# Reading mutations at a nanobody interface

The target is a putative phage regulatory protein from Vibrio, possibly just one domain of it. Its binding site spans helices and neighbouring loops, mixing charged and hydrophobic side chains.

Target sequence: MTCINKTRKQLIQLIHVGKSRLGMDEDTYRTMLTNIIGVSSAKDATWQQLEQVVTHMATLGFKPARSRQYSPKSGTARSRVTDAIRALWIVMFKQGFIEDGSEYALRVWIERTCGISSAQWLKDESASKVLESLKQWHKRVMVQRLAKPALKAESYREVCRQFELTGGAL

Starting nanobody: EVQLQASGGGLVQPGGSLRLSCAASGIIVSEYPMSWYRQAPGKQREVVATIAPLGFTFYQDSVEGRFTISRDMAKNTVYLQMNSLKPEDTAVYFCNAVEEGPRLIDYWGQGTQVTVSS

The two are predicted to dock like this:
């Protein structure tokens, strides 16, 4: 698993694949959703709820074919970088490093730590700097939680791999 | 016991230069986002420049090209070099550090007055 995970759209698609592969009829599927997350449609679920559904489907035997990061032909390079920033913010929220996973809280962090407004951080150079700053913060807190200071010398991706292997060292 | 001591303010004519200094203790300046803020009379405090732990710098549009944020690791000090000063740069300038955690924690220095007048 990478620390930047599936988008909301990807999770909804994965759940539809899981429904089909598990052979769930509509009643069983909607009952499952209602029981797990309190809504009867995946379109009404939050990010956290969508991941709960995928996890539950895995306990029923659904094995997603891949955890993938691919390069769709949707949007500009700026759009991809800003999407990556938002995705990483949600990952850090789910890992317990951040108390508020909202878009508002992300904008506050950007303004407080990078000194730029929403309009400014959409620029190519600013968005890339914001993403790298967020990765560096994420790496730092993962190393701290793992209590393995030698990991400071490793790449961000390697630290993510170690963090994932230990279940977040909880 | 984080302490940020800002200095270097003063009175200067338009077009002039000043260098503000922020000496830090209780933190290492390269491990925290460090910023300069300013507050003009009757206005909200606003960020002027930021230097991230990785060394990336960010500037408010109105000062970009005129102001430079930098740091000296040996002195554990952050600077704001202000060139081509304008009357609208008149404000109290504050040094800030942000501790990143589940909630952000700010550390503030005392302000230093910068006055640009003809």
């Amino acid at each position: 698993m990478t620390c930047i995970n599936k988008t909301r759209k990807q999770l909804i698609q994965l759940i539809h694949v899981g429904k089909s592969r598990l052979g769930m009829d509509e009643d069983t599927y909607r009952t499952m959703l209602t029981n797990i997350i309190g809504v009867s449609s995946a379109k009404d679920a939050t990010w956290q709820q969508l991941e709960q559904v995928v996890t539950h489907m895995a306990t029923l035997g659904f094995k997603p074919a891949r955890s993938r990061q691919y390069s769709p032909k949707s949007g500009t390079a700026r759009s991809r970088v800003t999407d990556a920033i938002r995705a990483l913010w949600i990952v850090m929220f789910k890992q317990g490093f951040i108390e508020d996973g909202s878009e508002y809280a992300l904008r506050v962090w950007i303004e407080r730590t990078c000194g730029i407004s929403s309009a400014q951080w959409l620029k190519d150079e600013s968005a890339s700097k914001v993403l790298e700053s967020l990765k560096q913060w994420h790496k730092r807190v993962m190393v701290q939680r793992l209590a393995k200071p030698a990991l400071k010398a490793e790449s961000y991706r390697e630290v993510c791999r170690q963090f994932e292997l230990t279940g977040g060292a909880l | 016991e984080v302490q940020l001591q800002a200095s270097g303010g003063g009175l200067v004519q338009p077009g002039g230069s000043l260098r503000l200094s922020c000496a830090a203790s209780g933190i290492i300046v390269s491990e925290y986002p460090m910023s300069w803020y300013r507050q003009a009379p009757g206005k909200q405090r606003e960020v002027v420049a930021t230097i991230a732990p990785l060394g990336f710098t960010f500037y408010q549009d109105s000062v970009e090209g005129r102001f430079t944020i930098s740091r000296d690791m040996a002195k554990n000090t952050v600077y704001l070099q202000m060139n081509s000063l304008k009357p609208e740069d008149t404000a109290v300038y504050f040094c800030n550090a942000v501790e990143e955690g589940p909630r952000l924690i700010d550390y503030w220095g005392q302000g230093t007055q910068v006055t640009v007048s003809s």

Numbering is sequential along each chain, not an antibody scheme, and all mutations are in the binder. Every structure and outcome here is computed rather than measured in a laboratory.

## Trial 1

Q: In the starting design, CDR2's L54 rests against target E132 and Q136, and CDR3's D106 forms a salt bridge with target R112. Should I worry that L54N+D106E might wreck binding?

A: No, binding is predicted to improve, making this the best design so far. N54 keeps only the Q136 contact, and E106 preserves the bridge. Asparagine may suit these polar surroundings, or glutamate's longer reach may help; the trial cannot separate them.

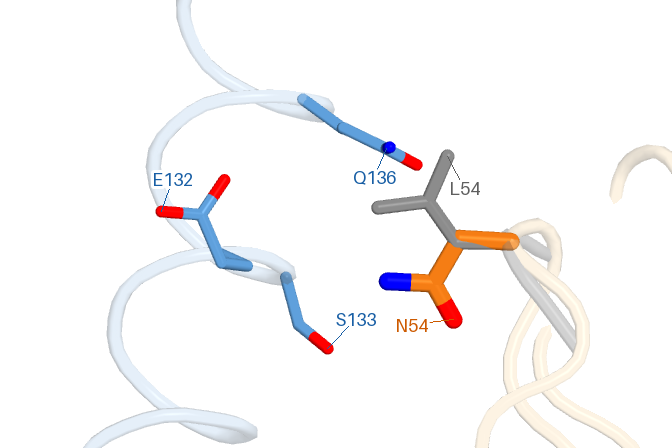
L54N beside target E132, S133 and Q136, with the old side chain gray, the new one orange and target residues blue. Each close-up shows one of several predicted models, with close polar atoms joined by dashes; a bond that most other predictions lack is treated as absent in the text.

## Trial 2

Q: A52, in CDR2, only grazes target S133. Is A52T a gain or a loss?

A: A large predicted gain, and it is carried forward. T52 brushes target T113, C114 and S133, while binder F58 picks up target S126. Threonine may fill a small gap, though such light contacts hardly explain the size of the effect.

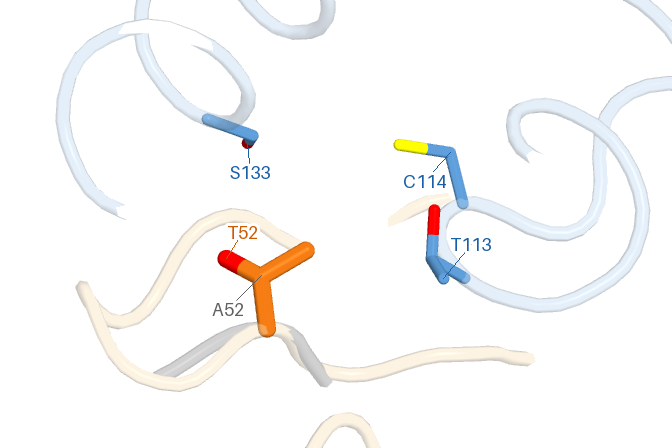
A52T with target T113, C114 and S133.

## Trial 3

Q: P102, in CDR3, lies against target E99, and their backbones share a hydrogen bond. Does P102H weaken binding?

A: Yes, binding is predicted to weaken, so proline stays. H102 contacts target F97 and E99, but the backbone bond disappears, as does a salt bridge from binder D61 to target K123. Proline may favor the loop shape behind that backbone bond.

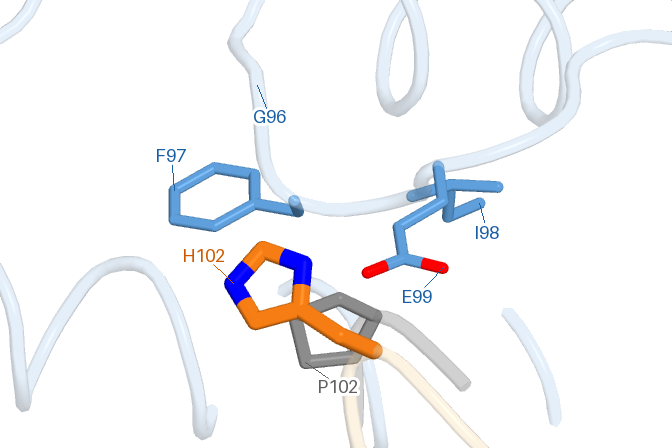
P102H with target F97, I98 and E99.

## Trial 4

Q: P53, in CDR2, has only slight contact with target R140. Is P53K cause for concern?

A: Yes, predicted binding worsens, and the mutation is dropped. K53 lies along R140, bringing two positive charges together, although binder T52 gains contact with target C114. Losing proline's rigid ring may unsettle the loop, and repulsion could add to the cost.

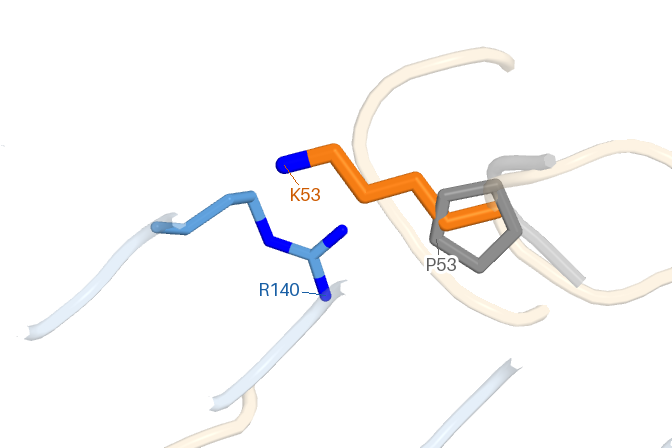
P53K with target R140.

## Trial 5

Q: CDR2's T50 sits against target C114, and CDR3's L104 against target W109 and R112. Which way does T50V+L104G move binding?

A: Sharply down in the prediction, so neither is kept. V50 still meets C114, but G104 offers only a backbone hydrogen bond to R112. Binder F58, V98 and P102 also lose contacts. Removing leucine's hydrophobic bulk is the likelier cause, though T50V may contribute.

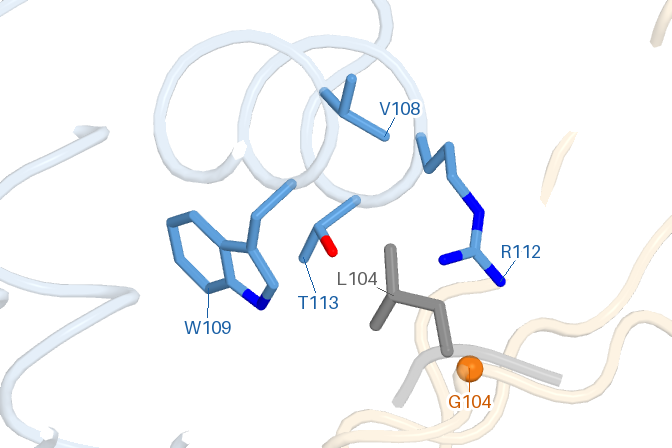
L104G with target V108, W109, R112 and T113.

## Trial 6

Q: CDR1's I28 has no lasting target contact, while CDR2's F56 leans on target K129 and E132. Does I28T+F56I make a weaker binder?

A: No, a stronger one is predicted, and it becomes the best design so far. T28 makes no stable contact either, and I56 keeps both partners. Binder P53 now rests on target R140 and binder N54 hydrogen-bonds to it, while binder F58 leaves target S126. A smaller residue at 56 may let CDR2 settle differently, but neither mutation is tested alone.

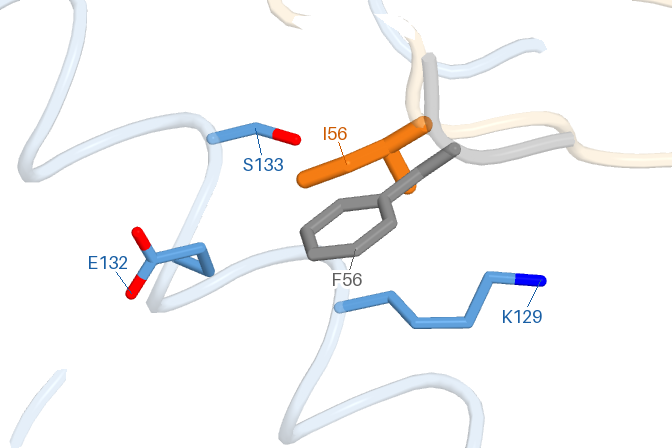
F56I with target K129, E132 and S133.

## Trial 7

Q: In CDR3, V98 contacts target R112, while E100 lies on target W137 and forms a salt bridge with target R140. Could V98W+E100Y damage binding?

A: Yes, predicted binding is far worse, and both are discarded. The model finds no reliable placement for the binder, so new contacts cannot be read. Tyrosine cannot supply the salt bridge's negative charge, and either large ring might crowd the interface.

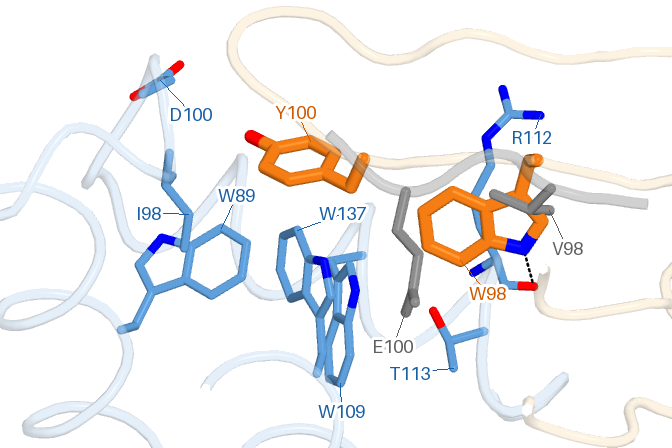
V98W+E100Y with target residues including W109, R112, T113 and W137.

## Trial 8

Q: In the best design so far, binder P102 rests on target E99 without a backbone hydrogen bond. Is P102H a gain or a loss here?

A: Seemingly neither: predicted binding is about the same, and proline stays. H102 only skims E99. Unlike in trial 3, there is no backbone bond to lose, which may explain why the same mutation has a different effect.

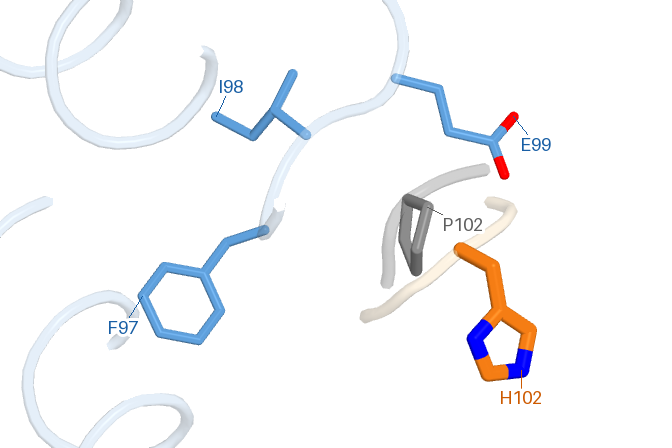
P102H with target F97, I98 and E99.

## Trial 9

Q: In CDR2, T57's backbone hydrogen-bonds to target K129, and F58 nestles among target C114, I116, K129 and V130. Does T57I+F58L weaken binding?

A: Yes, greatly, according to the prediction, and neither is retained. No dependable bound arrangement emerges. Leucine may cover this largely hydrophobic patch less well than a flat aromatic ring, though T57I could also disturb the backbone.

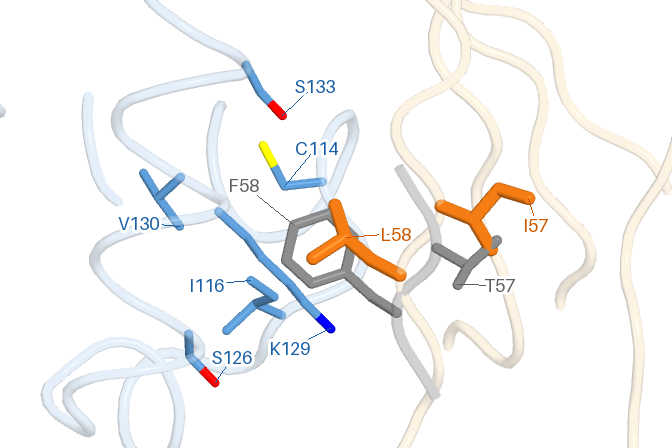
T57I+F58L with target residues including C114, I116, K129 and V130.

## Trial 10

Q: G101, in CDR3, lightly brushes target F97 and W137. Should I fear for binding with G101N?

A: No, binding is expected to strengthen, giving a new best design so far. N101 itself only grazes W137, but its neighbours gain contacts: binder V98 with target T113, binder P102 with target I98, and binder E100 through a backbone hydrogen bond to target W109. Replacing flexible glycine may steady the loop.

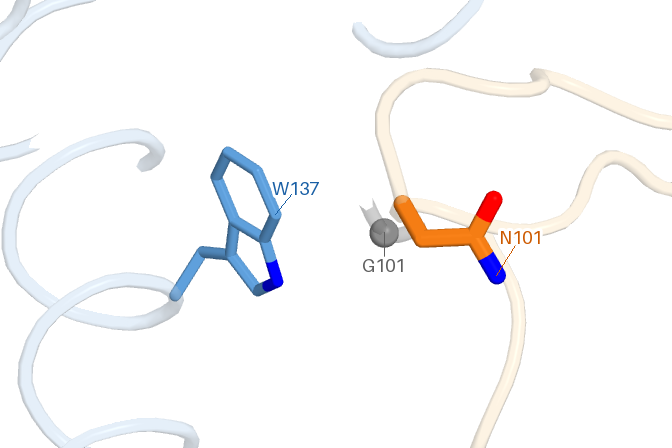
G101N with target W137.

## Trial 11

Q: CDR2's F58 covers target C114, I116, K129 and V130, while its neighbour Y59 just reaches target Q120. Does F58L+Y59A help or hurt?

A: It hurts badly in the model, and both are set aside. The binder's position is again uncertain. F58L is shared with trial 9, which casts suspicion on losing that ring, although it is never tested alone and Y59 may support the fold.

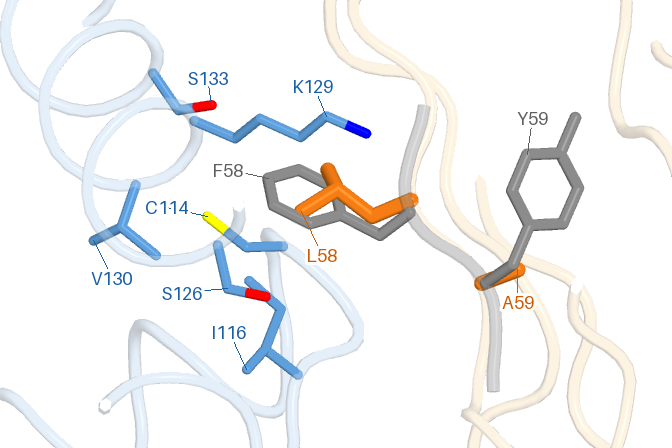
F58L+Y59A with target residues including C114, I116, K129 and V130.

## Trial 12

Q: T52, in CDR2, makes glancing contact with target T113 and S133. Does T52A give a weaker binder?

A: Yes, a weaker one is predicted, so threonine stays. A52 grazes only S133, and binder N54 loses its hydrogen bond to target R140. This agrees with trial 2 and suggests that threonine helps position the loop.

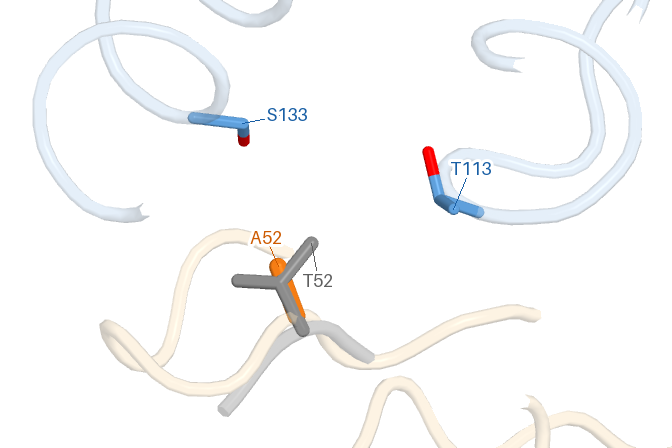
T52A with target T113 and S133.

## Trial 13

Q: CDR2's P53 now sits against target R140. Is P53S a risk to binding?

A: Yes, the predicted loss is large, and proline is retained. S53 hydrogen-bonds to R140, while binder P102 trades target I98 and W137 for target E99. A new hydrogen bond apparently cannot replace proline's packing and backbone restraint.

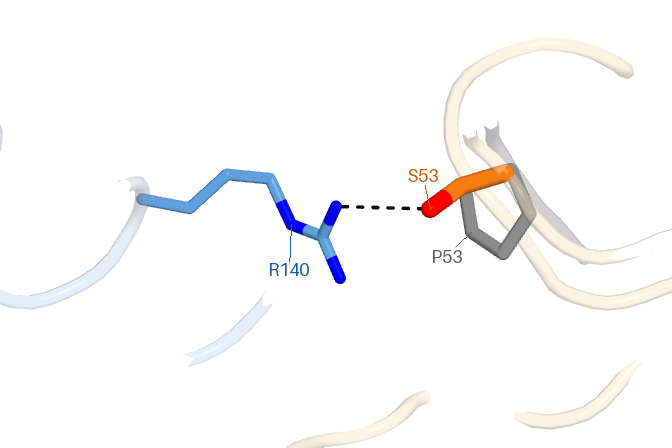
P53S with target R140.

## Trial 14

Q: With binder P53 still resting on target R140, is P53T a gain or a loss?

A: A predicted loss, so it is not adopted. T53 scarcely reaches R140, and binder N54's hydrogen bond to that arginine disappears. Lysine, serine and threonine all fall short here, suggesting that the proline ring itself matters.

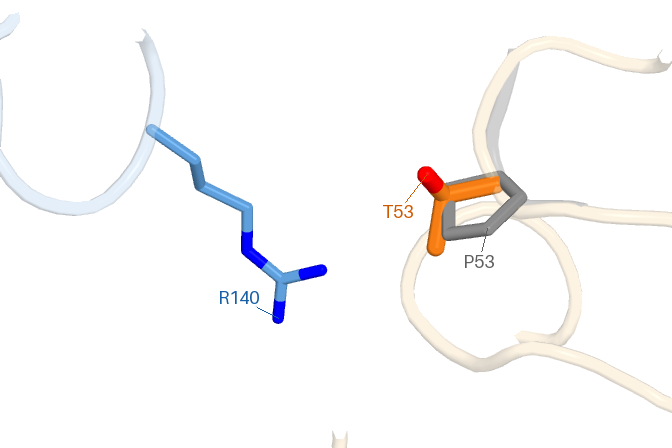
P53T with target R140, the old binder laid onto the new pose.

## Trial 15

Q: In CDR2, T52 brushes target T113 and S133, and I56 lies against target K129 and E132. Does T52L+I56F weaken binding?

A: Yes, it is predicted to be much weaker, and neither is kept. L52 presses on target C114, F56 keeps both partners, and binder F58 regains target S126. However, binder P53 and N54 lose target R140, and binder V98 loses target T113. The added bulk at either position may displace CDR2.

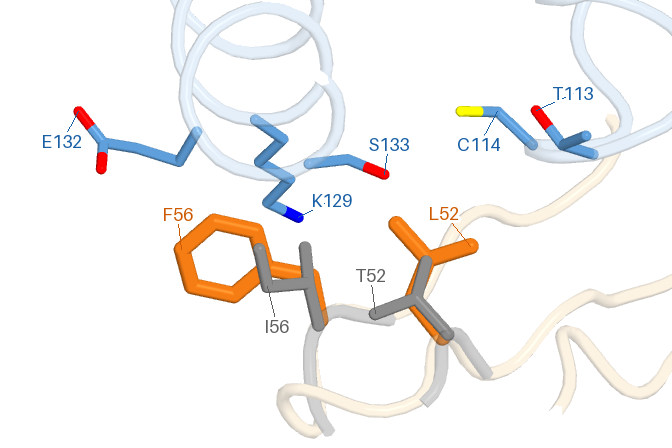
T52L+I56F with target T113, C114, K129, E132 and S133.

## What this target wants

The best design overall comes from trial 10 and carries I28T+A52T+L54N+F56I+G101N+D106E. It is predicted to bind far better than the start, with a confidently modelled interface.

Final nanobody: EVQLQASGGGLVQPGGSLRLSCAASGITVSEYPMSWYRQAPGKQREVVATITPNGITFYQDSVEGRFTISRDMAKNTVYLQMNSLKPEDTAVYFCNAVEENPRLIEYWGQGTQVTVSS

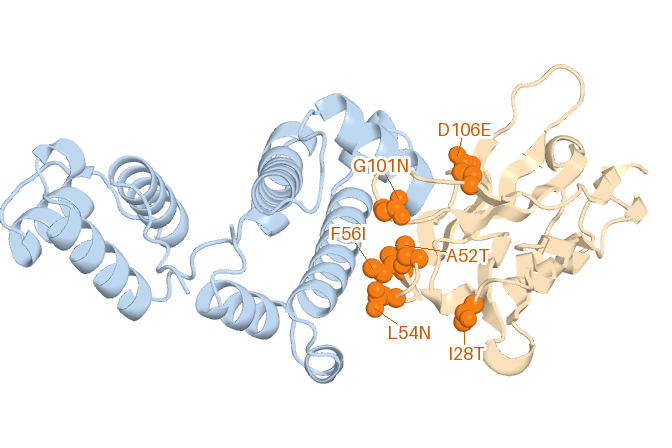
The whole final complex, with the target pale blue, the binder pale orange and side chains that differ from the start as orange spheres.

In CDR2, the predictions favor threonine at 52, small but larger than alanine, and rigid proline at 53 against target R140. They also favor designs with polar N54 bonding to that arginine, compact hydrophobic I56 against target K129 and E132, and aromatic F58 over target C114, I116 and V130, although those three positions change only in paired mutations.

In CDR3, the predictions prefer asparagine to glycine at 101. The favored design places acidic E100 and E106 opposite target R140 and R112, respectively, with hydrophobic V98 against target R112 and T113 and L104 against target V108, W109 and R112. Binder P102 rests on target I98 and W137, and histidine offers no predicted advantage there.

The predictions argue against replacing binder P53 with lysine, serine or threonine, or shrinking T52 to alanine. With less certainty about the individual cause, they also disfavor shrinking binder F58 or L104, putting large rings at 98 and 100, and enlarging 52 and 56 together.